Reshaping a minibinder against a Thermodesulfobium ferredoxin-domain protein

The surface covered by the binder ran from a mostly hydrophobic patch of short helices and cysteine-bearing loops to a more polar stretch of strands carrying lysine and arginine. It belonged to a 4Fe-4S ferredoxin iron-sulfur binding domain-containing protein from Thermodesulfobium. All structures and outcomes here were computed, and none was measured.

The target sequence: MRLKINPKKCIGCQKCMDACKEINNSPESRIFISKNESTESFKITYCTMCGICEKVCPVKAIDRRKGVIDINPDACVGCKTCYYMCPFGAIEMISRQSTHYVKIIAQKCNLCEKNNFVAACAQACPTEAIVQAAAISTE

The starting binder, 81 residues long: SKMDVVKEILDYFKKVIKDIAKKTKNPKKEKLVTDFVDLSAEIILDYIEEELDYLDDEYILDILDNFAKSMFRFTKIVLGG

Predicted starting complex, target first:
Amino acid sequence: MRLKINPKKCIGCQKCMDACKEINNSPESRIFISKNESTESFKITYCTMCGICEKVCPVKAIDRRKGVIDINPDACVGCKTCYYMCPFGAIEMISRQSTHYVKIIAQKCNLCEKNNFVAACAQACPTEAIVQAAAISTE
Amino acid sequence: SKMDVVKEILDYFKKVIKDIAKKTKNPKKEKLVTDFVDLSAEIILDYIEEELDYLDDEYILDILDNFAKSMFRFTKIVLGG
Repeated sequence: MRLKINPKKCIGCQKCMDACKEINNSPESRIFISKNESTESFKITYCTMCGICEKVCPVKAIDRRKGVIDINPDACVGCKTCYYMCPFGAIEMISRQSTHYVKIIAQKCNLCEKNNFVAACAQACPTEAIVQAAAISTE
Repeated sequence: SKMDVVKEILDYFKKVIKDIAKKTKNPKKEKLVTDFVDLSAEIILDYIEEELDYLDDEYILDILDNFAKSMFRFTKIVLGG
């Protein structure tokens, strides 16, 4: 189910970021491409579903369901603990407009839950630098 | 082996962070830092071992570098706050 990354196949086209924004109806991508300026290689920043963020969340806004770690934006209080603790850099702090205030919350990949866990970034990648592992454990 | 090198690097970072936490002479904060560093290192080691076929050395070193940065940041927050 989770993503498998081969950065040597990445050409830097950023189609994965565009697909992530589109499927989540969001101006911010949850996967990020950066270039190593000293080589022809690219770095792909993504969530490995390791669960460190779940273990450190003081308000239990982060849960694991069927191997997918997800943040409940309504429960998140914006403390930044998970953002600081992610060893993969896969969590961003974003602003969310509410009726009467702006709320800062954590955002991370949830493996496209609303797309039946079919990862849009892997589907968009033309070189298979990003593939979705076959986690077909749904019965 | 590659996994032996990864383990040695993780053990080094754990030792450095635990030594920093010990110097504060605050047993509760030291335990919090120590327990979390040990847990996080275990999670990172399991990930690298599971994904070894897909990760090259540069990518593994980047993960270890980010781990170290995250653990030092956590330690600073716990000990400084």

The binder rested on its second and third helices. Its F36, I43 and F74 lay against the patch around target I52, V56 and M85, while its I44, Y47 and I63 gathered at target F88. Its E50, E51 and D62 formed salt bridges with the basic stretch. Each mutant was made from the best design so far.

Once Y47E and S70R were introduced, the binder was predicted to become weaker. Binder Y47 had hydrogen-bonded to target Y46 and leaned on target T48 and F88, while binder S70 had bonded to the backbone of target Y84. The mutant could not be placed reliably, so neither mutation could be singled out.

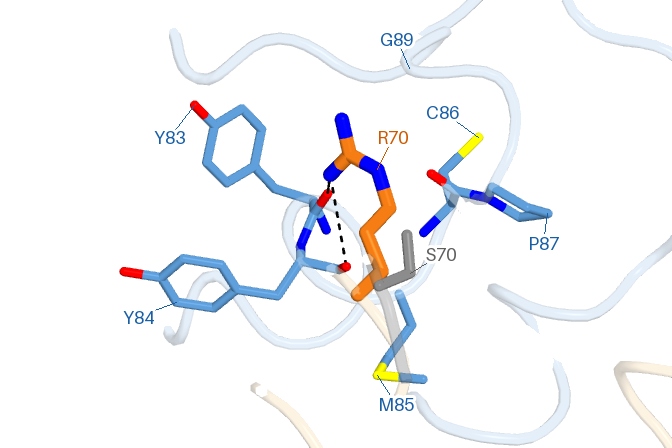
S70R is shown near target Y84, M85 and C86, with the old side chain gray, the new one orange and target residues blue. Throughout, dashed lines are the polar contacts of just the one model drawn; only those that persist from model to model count as bonds in the text.

Against the target, the Y47E and D62E mutant was computed to perform worse than the starting design. Binder D62 had paired with target K43, and glutamate preserved that charge. No dependable binding geometry emerged, but suspicion fell on the lost tyrosine, common to both mutants.

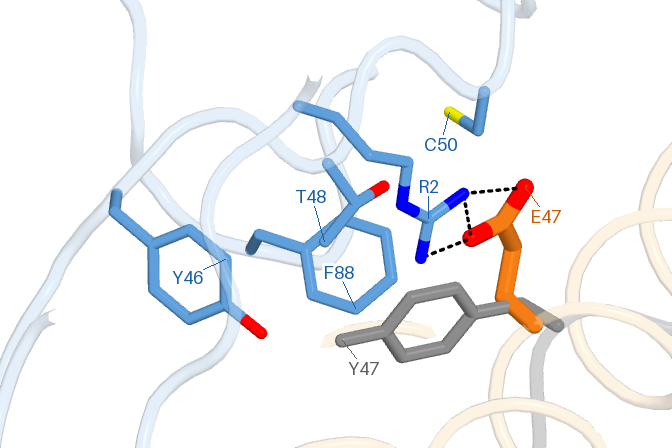
Y47E is shown with target Y46, T48 and F88.

With F36L and Y59W, the modelled binder held the target about as firmly. Leucine kept target V56 and M85 but lost I52. Tryptophan traded contact with target P7 and a bond to the target I44 backbone for packing against target K43 and I44. The exchanges may have balanced, and the starting design stayed.

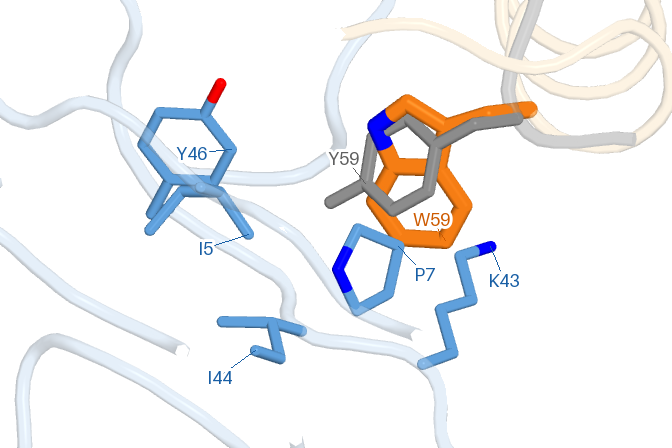
Y59W is shown with target P7, K43 and I44.

Now, when it came to I43L and F74L, predicted binding got worse. Binder I43 had covered target C50 and I52, and binder F74 had covered target M85. The new contacts were uncertain, though the result suggested that shape mattered here as well as hydrophobicity.

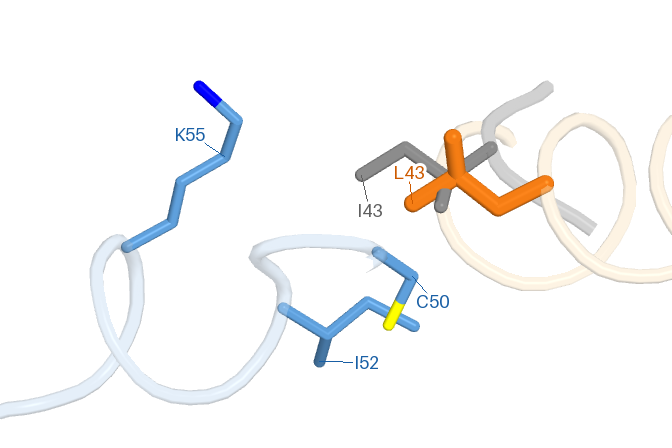
I43L is shown beside target C50, I52 and K55.

For the E51K, D62P, R73Q and F74Y mutant, predicted affinity fell steeply, and its placement was unresolved. Lysine reversed a charge that had paired with target R2 and K4, and proline removed the partner of target K43 while possibly straining the third helix. The other mutations altered side chains lying on target Y84 and M85, so the blame could not be divided.

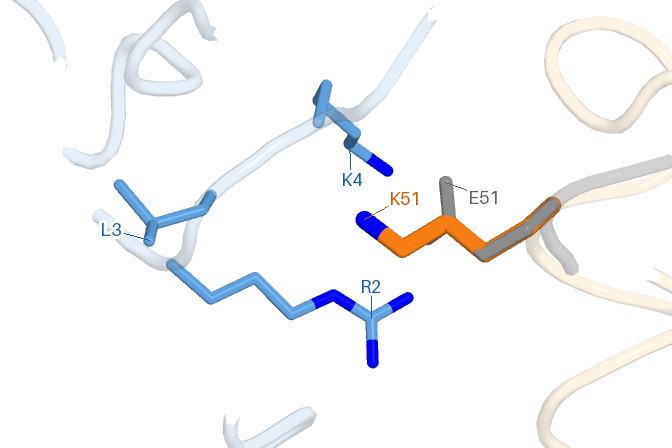
E51K is shown near target R2 and K4, with the mutant laid onto the earlier design's pose.

Next came S40T and S70R, and predicted affinity improved. Threonine's extra methyl group turned a glancing contact with target I52 into real packing. Where serine had bonded to the backbone of target Y84, arginine reached the backbones of target Y83, Y84 and C86. Carbonyls exposed at a helix end generally suit arginine, and its earlier poor showing may have reflected the accompanying Y47E. Binder L55 also settled against target P7. Both mutations were carried forward.

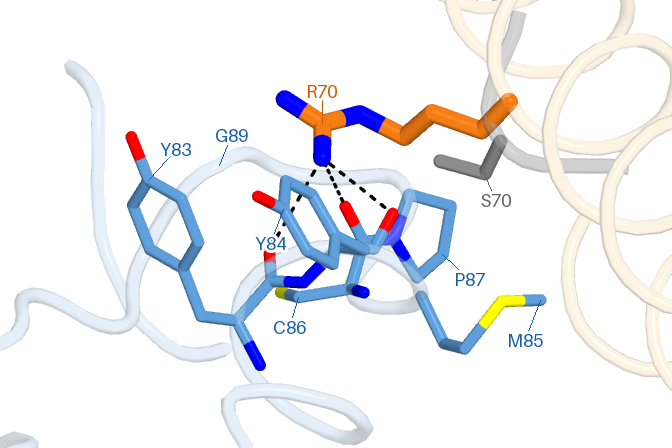
S70R is shown with target Y83, Y84 and C86.

Once F36I, L39D, E51Q and I63L were added, the binder was predicted to become tighter still. Isoleucine sat on target K55 and V56, giving up I52 and M85, and aspartate turned simple packing on target K55 into a salt bridge. Glutamine exchanged salt bridges with target R2 and K4 for a hydrogen bond to the target I5 backbone. Binder L63 reached target F88, which its predecessor no longer touched steadily. Elsewhere, binder Y54 replaced L55 on target P7, and binder I44 and Y47 lost some packing. All four mutations were kept, and they shared the credit.

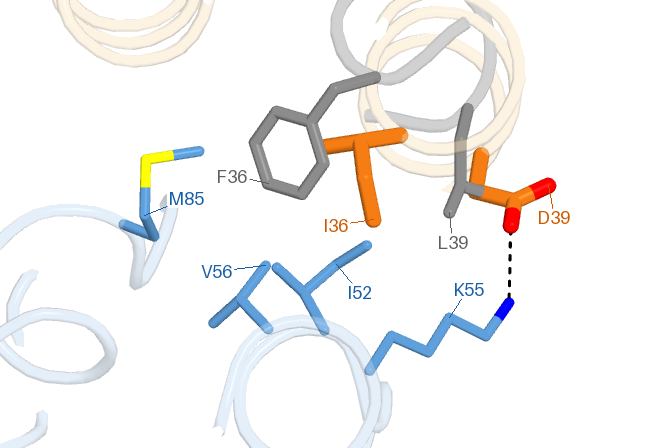
F36I and L39D are shown with target I52, K55, V56 and M85.

Against the target, the D39L, E50V, D53H and E58N mutant was predicted to perform far worse than the best design so far. The salt bridges to target K55 and R2 disappeared, as did the hydrogen bond to target N36. Leucine packed against target I52 and K55, and the histidine's backbone bonded to target K8, apparently without compensating. Removing so much negative charge opposite a basic surface was a likely cause.

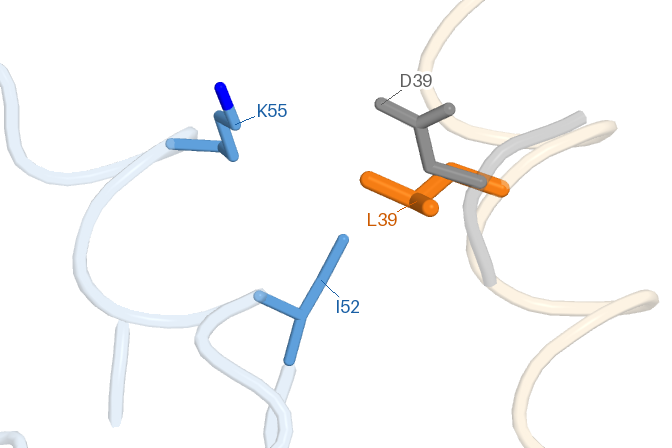
D39L is shown beside target I52 and K55.

With E58P and R73E, the binder was expected to hold the target about as firmly. The hydrogen bond to target N36 and the packing on target Y84 went, and neither new residue found a lasting partner. Other contacts came and went, so the lost ones were perhaps minor or offset. The pair was not kept.

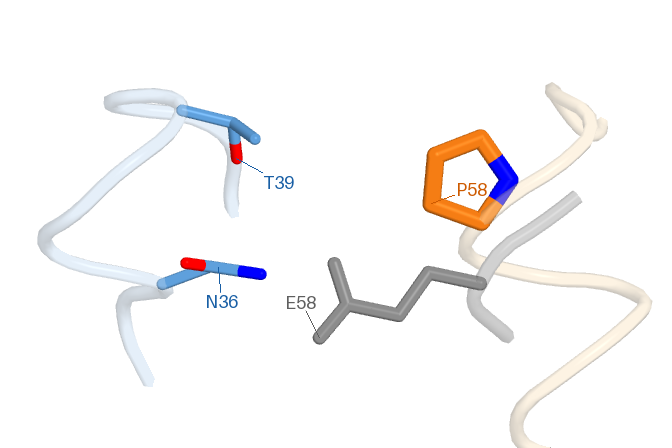
E58P is shown near target N36 and T39.

When it came to I43V and L55I, predicted binding got better. The smaller valine retained target C50, I52 and F88, the loop isoleucine only grazed target P7, and binder D62 lost its salt bridge with target K43. These contacts did not explain the gain, but both mutations went forward.

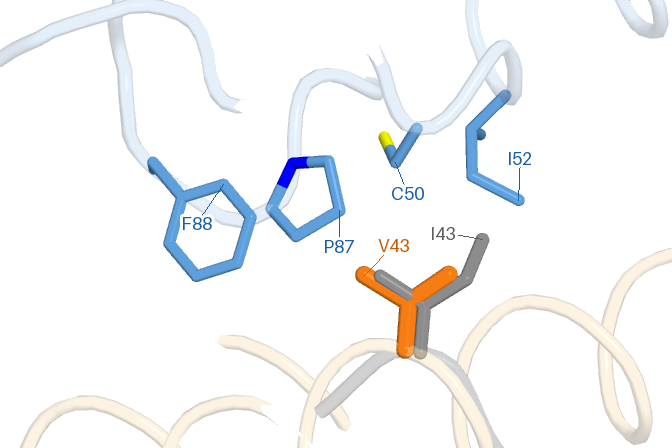
I43V is shown among target C50, I52, P87 and F88.

For the Y47E and F74Y mutant, computed affinity fell. The new tyrosine covered target V56 and M85 as phenylalanine had. Glutamate formed a salt bridge with target R2, bonded to target Y46 and still touched target F88, but the ring's packing on Y46 was gone, and binder Q51 let go of target I5. The new polar contacts seemed a poor trade.

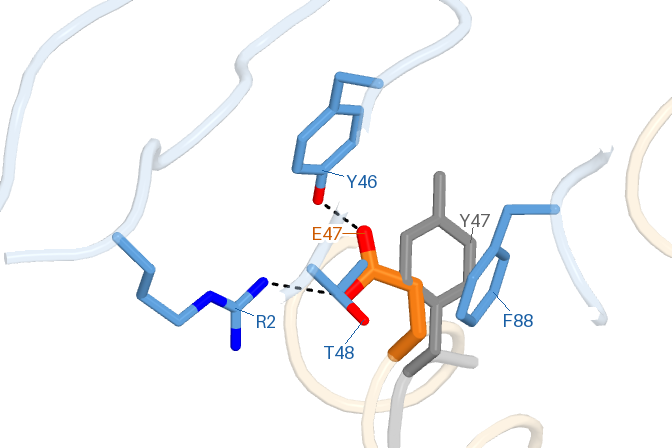
Y47E is shown with target R2, Y46 and F88.

Then came I55V, E58K, D62P and R73H, and predicted affinity worsened. Valine lost the faint touch on target P7, lysine merely brushed target S38 and T39, and histidine packed more fully on target Y84. Proline made no stable contact, but it may have disturbed the helix carrying binder R70, which lost its bond to the target P87 backbone.

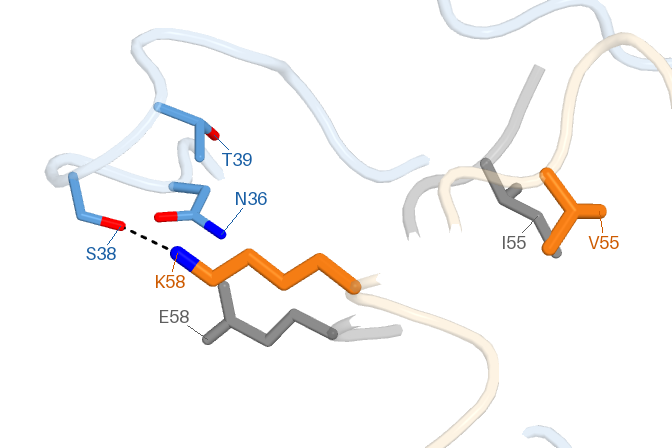
E58K and I55V are shown with target N36, S38 and T39.

Once Y47E and T75A were introduced, the modelled binder became weaker. Binder position 75 had no lasting target contact either way. Glutamate again gained target R2 while the packing on target Y46 and binder Q51's bond to target I5 were lost, strengthening the inference that the aromatic ring mattered.

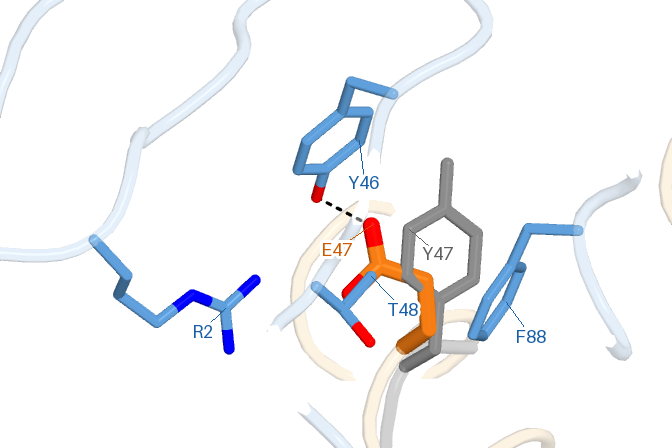
Y47E is shown beside target R2, Y46, T48 and F88.

Against the target, the K18V and F74Y mutant was predicted to perform on par with the best design so far, and it was set aside. Binder position 18, in the first helix, stayed off the interface, and tyrosine preserved the packing on target V56 and M85. The added hydroxyl appeared tolerated, pointing to Y47E as the liability when it had accompanied F74Y.

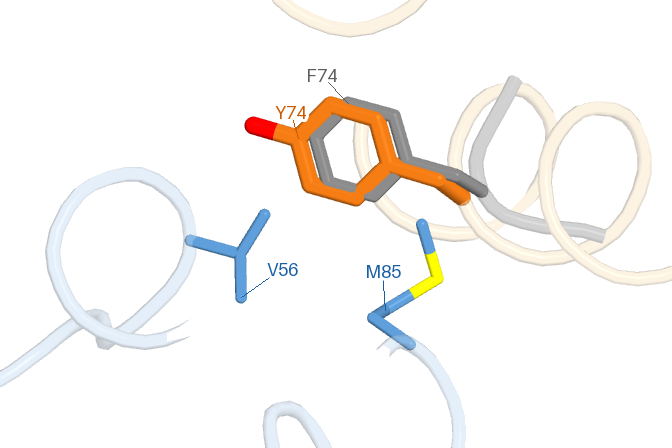
F74Y is shown against target V56 and M85.

With Y47E and R70K, the binder was computed to hold the target less firmly. Glutamate repeated its earlier exchange of contacts. Arginine had bonded to the backbones of target Y84, C86 and P87 and lain against M85 and P87, whereas lysine kept only the bond to target C86. That suggested an advantage for arginine's broad guanidinium group, although Y47E obscured the cost of lysine itself.

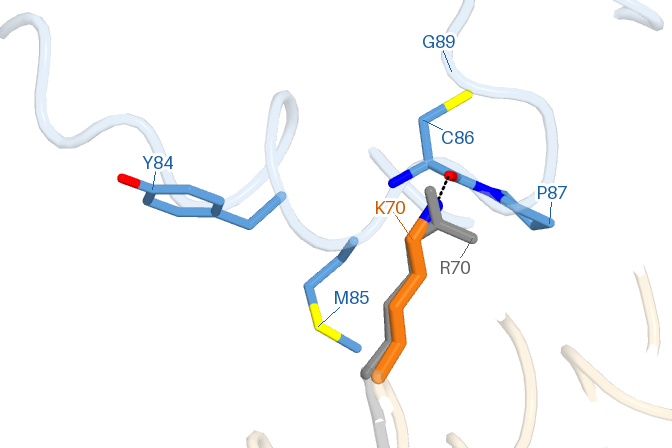
R70K is shown with target Y84, M85, C86 and P87.

When it came to L63N and F74L, predicted binding got much worse. Polar asparagine lost target F88, leucine kept target M85 but no longer reached V56, and binder I36 slipped off target K55. Thinning the hydrophobic contact in separate places probably accounted for the drop.

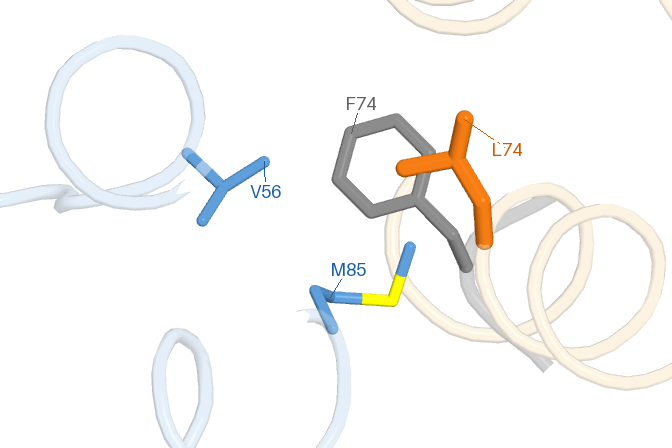
F74L is shown beside target V56 and M85.

The best design overall carried F36I, L39D, S40T, I43V, E51Q, L55I, I63L and S70R. It had a confidently modelled interface and was predicted to bind far better than the start.

Its sequence: SKMDVVKEILDYFKKVIKDIAKKTKNPKKEKLVTDIVDDTAEVILDYIEEQLDYIDDEYILDLLDNFAKRMFRFTKIVLGG

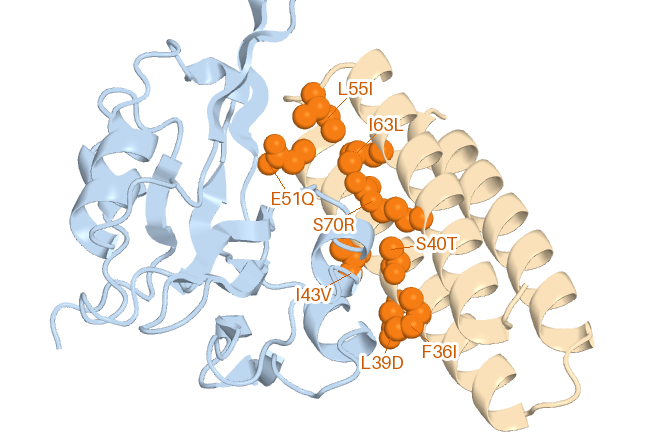
The final complex is shown with the target pale blue, the binder pale orange and the side chains that differ from the start as orange spheres.

So what did this target want? The predictions favored a hydrophobic core, with binder I36 and V43 on the patch from target C50 to V56, binder I44 and L63 on target P87 and F88, and aromatic rings at binder 47, against target Y46 and F88, and at binder 74, against target V56 and M85. Around it they favored arginine at binder 70 for the target backbone near C86, acids at binder 39 and 50 facing target K55 and K4, and glutamine at binder 51 for the target I5 backbone, with binder Y54 and Y59 covering target P7 and K43.

The predictions most consistently disfavored glutamate at binder 47. With less certainty, since mutations came in groups, they also argued against leucine at binder 74, a small polar residue at 63, proline at 62, and stripping away the acids that faced the target's basic side chains.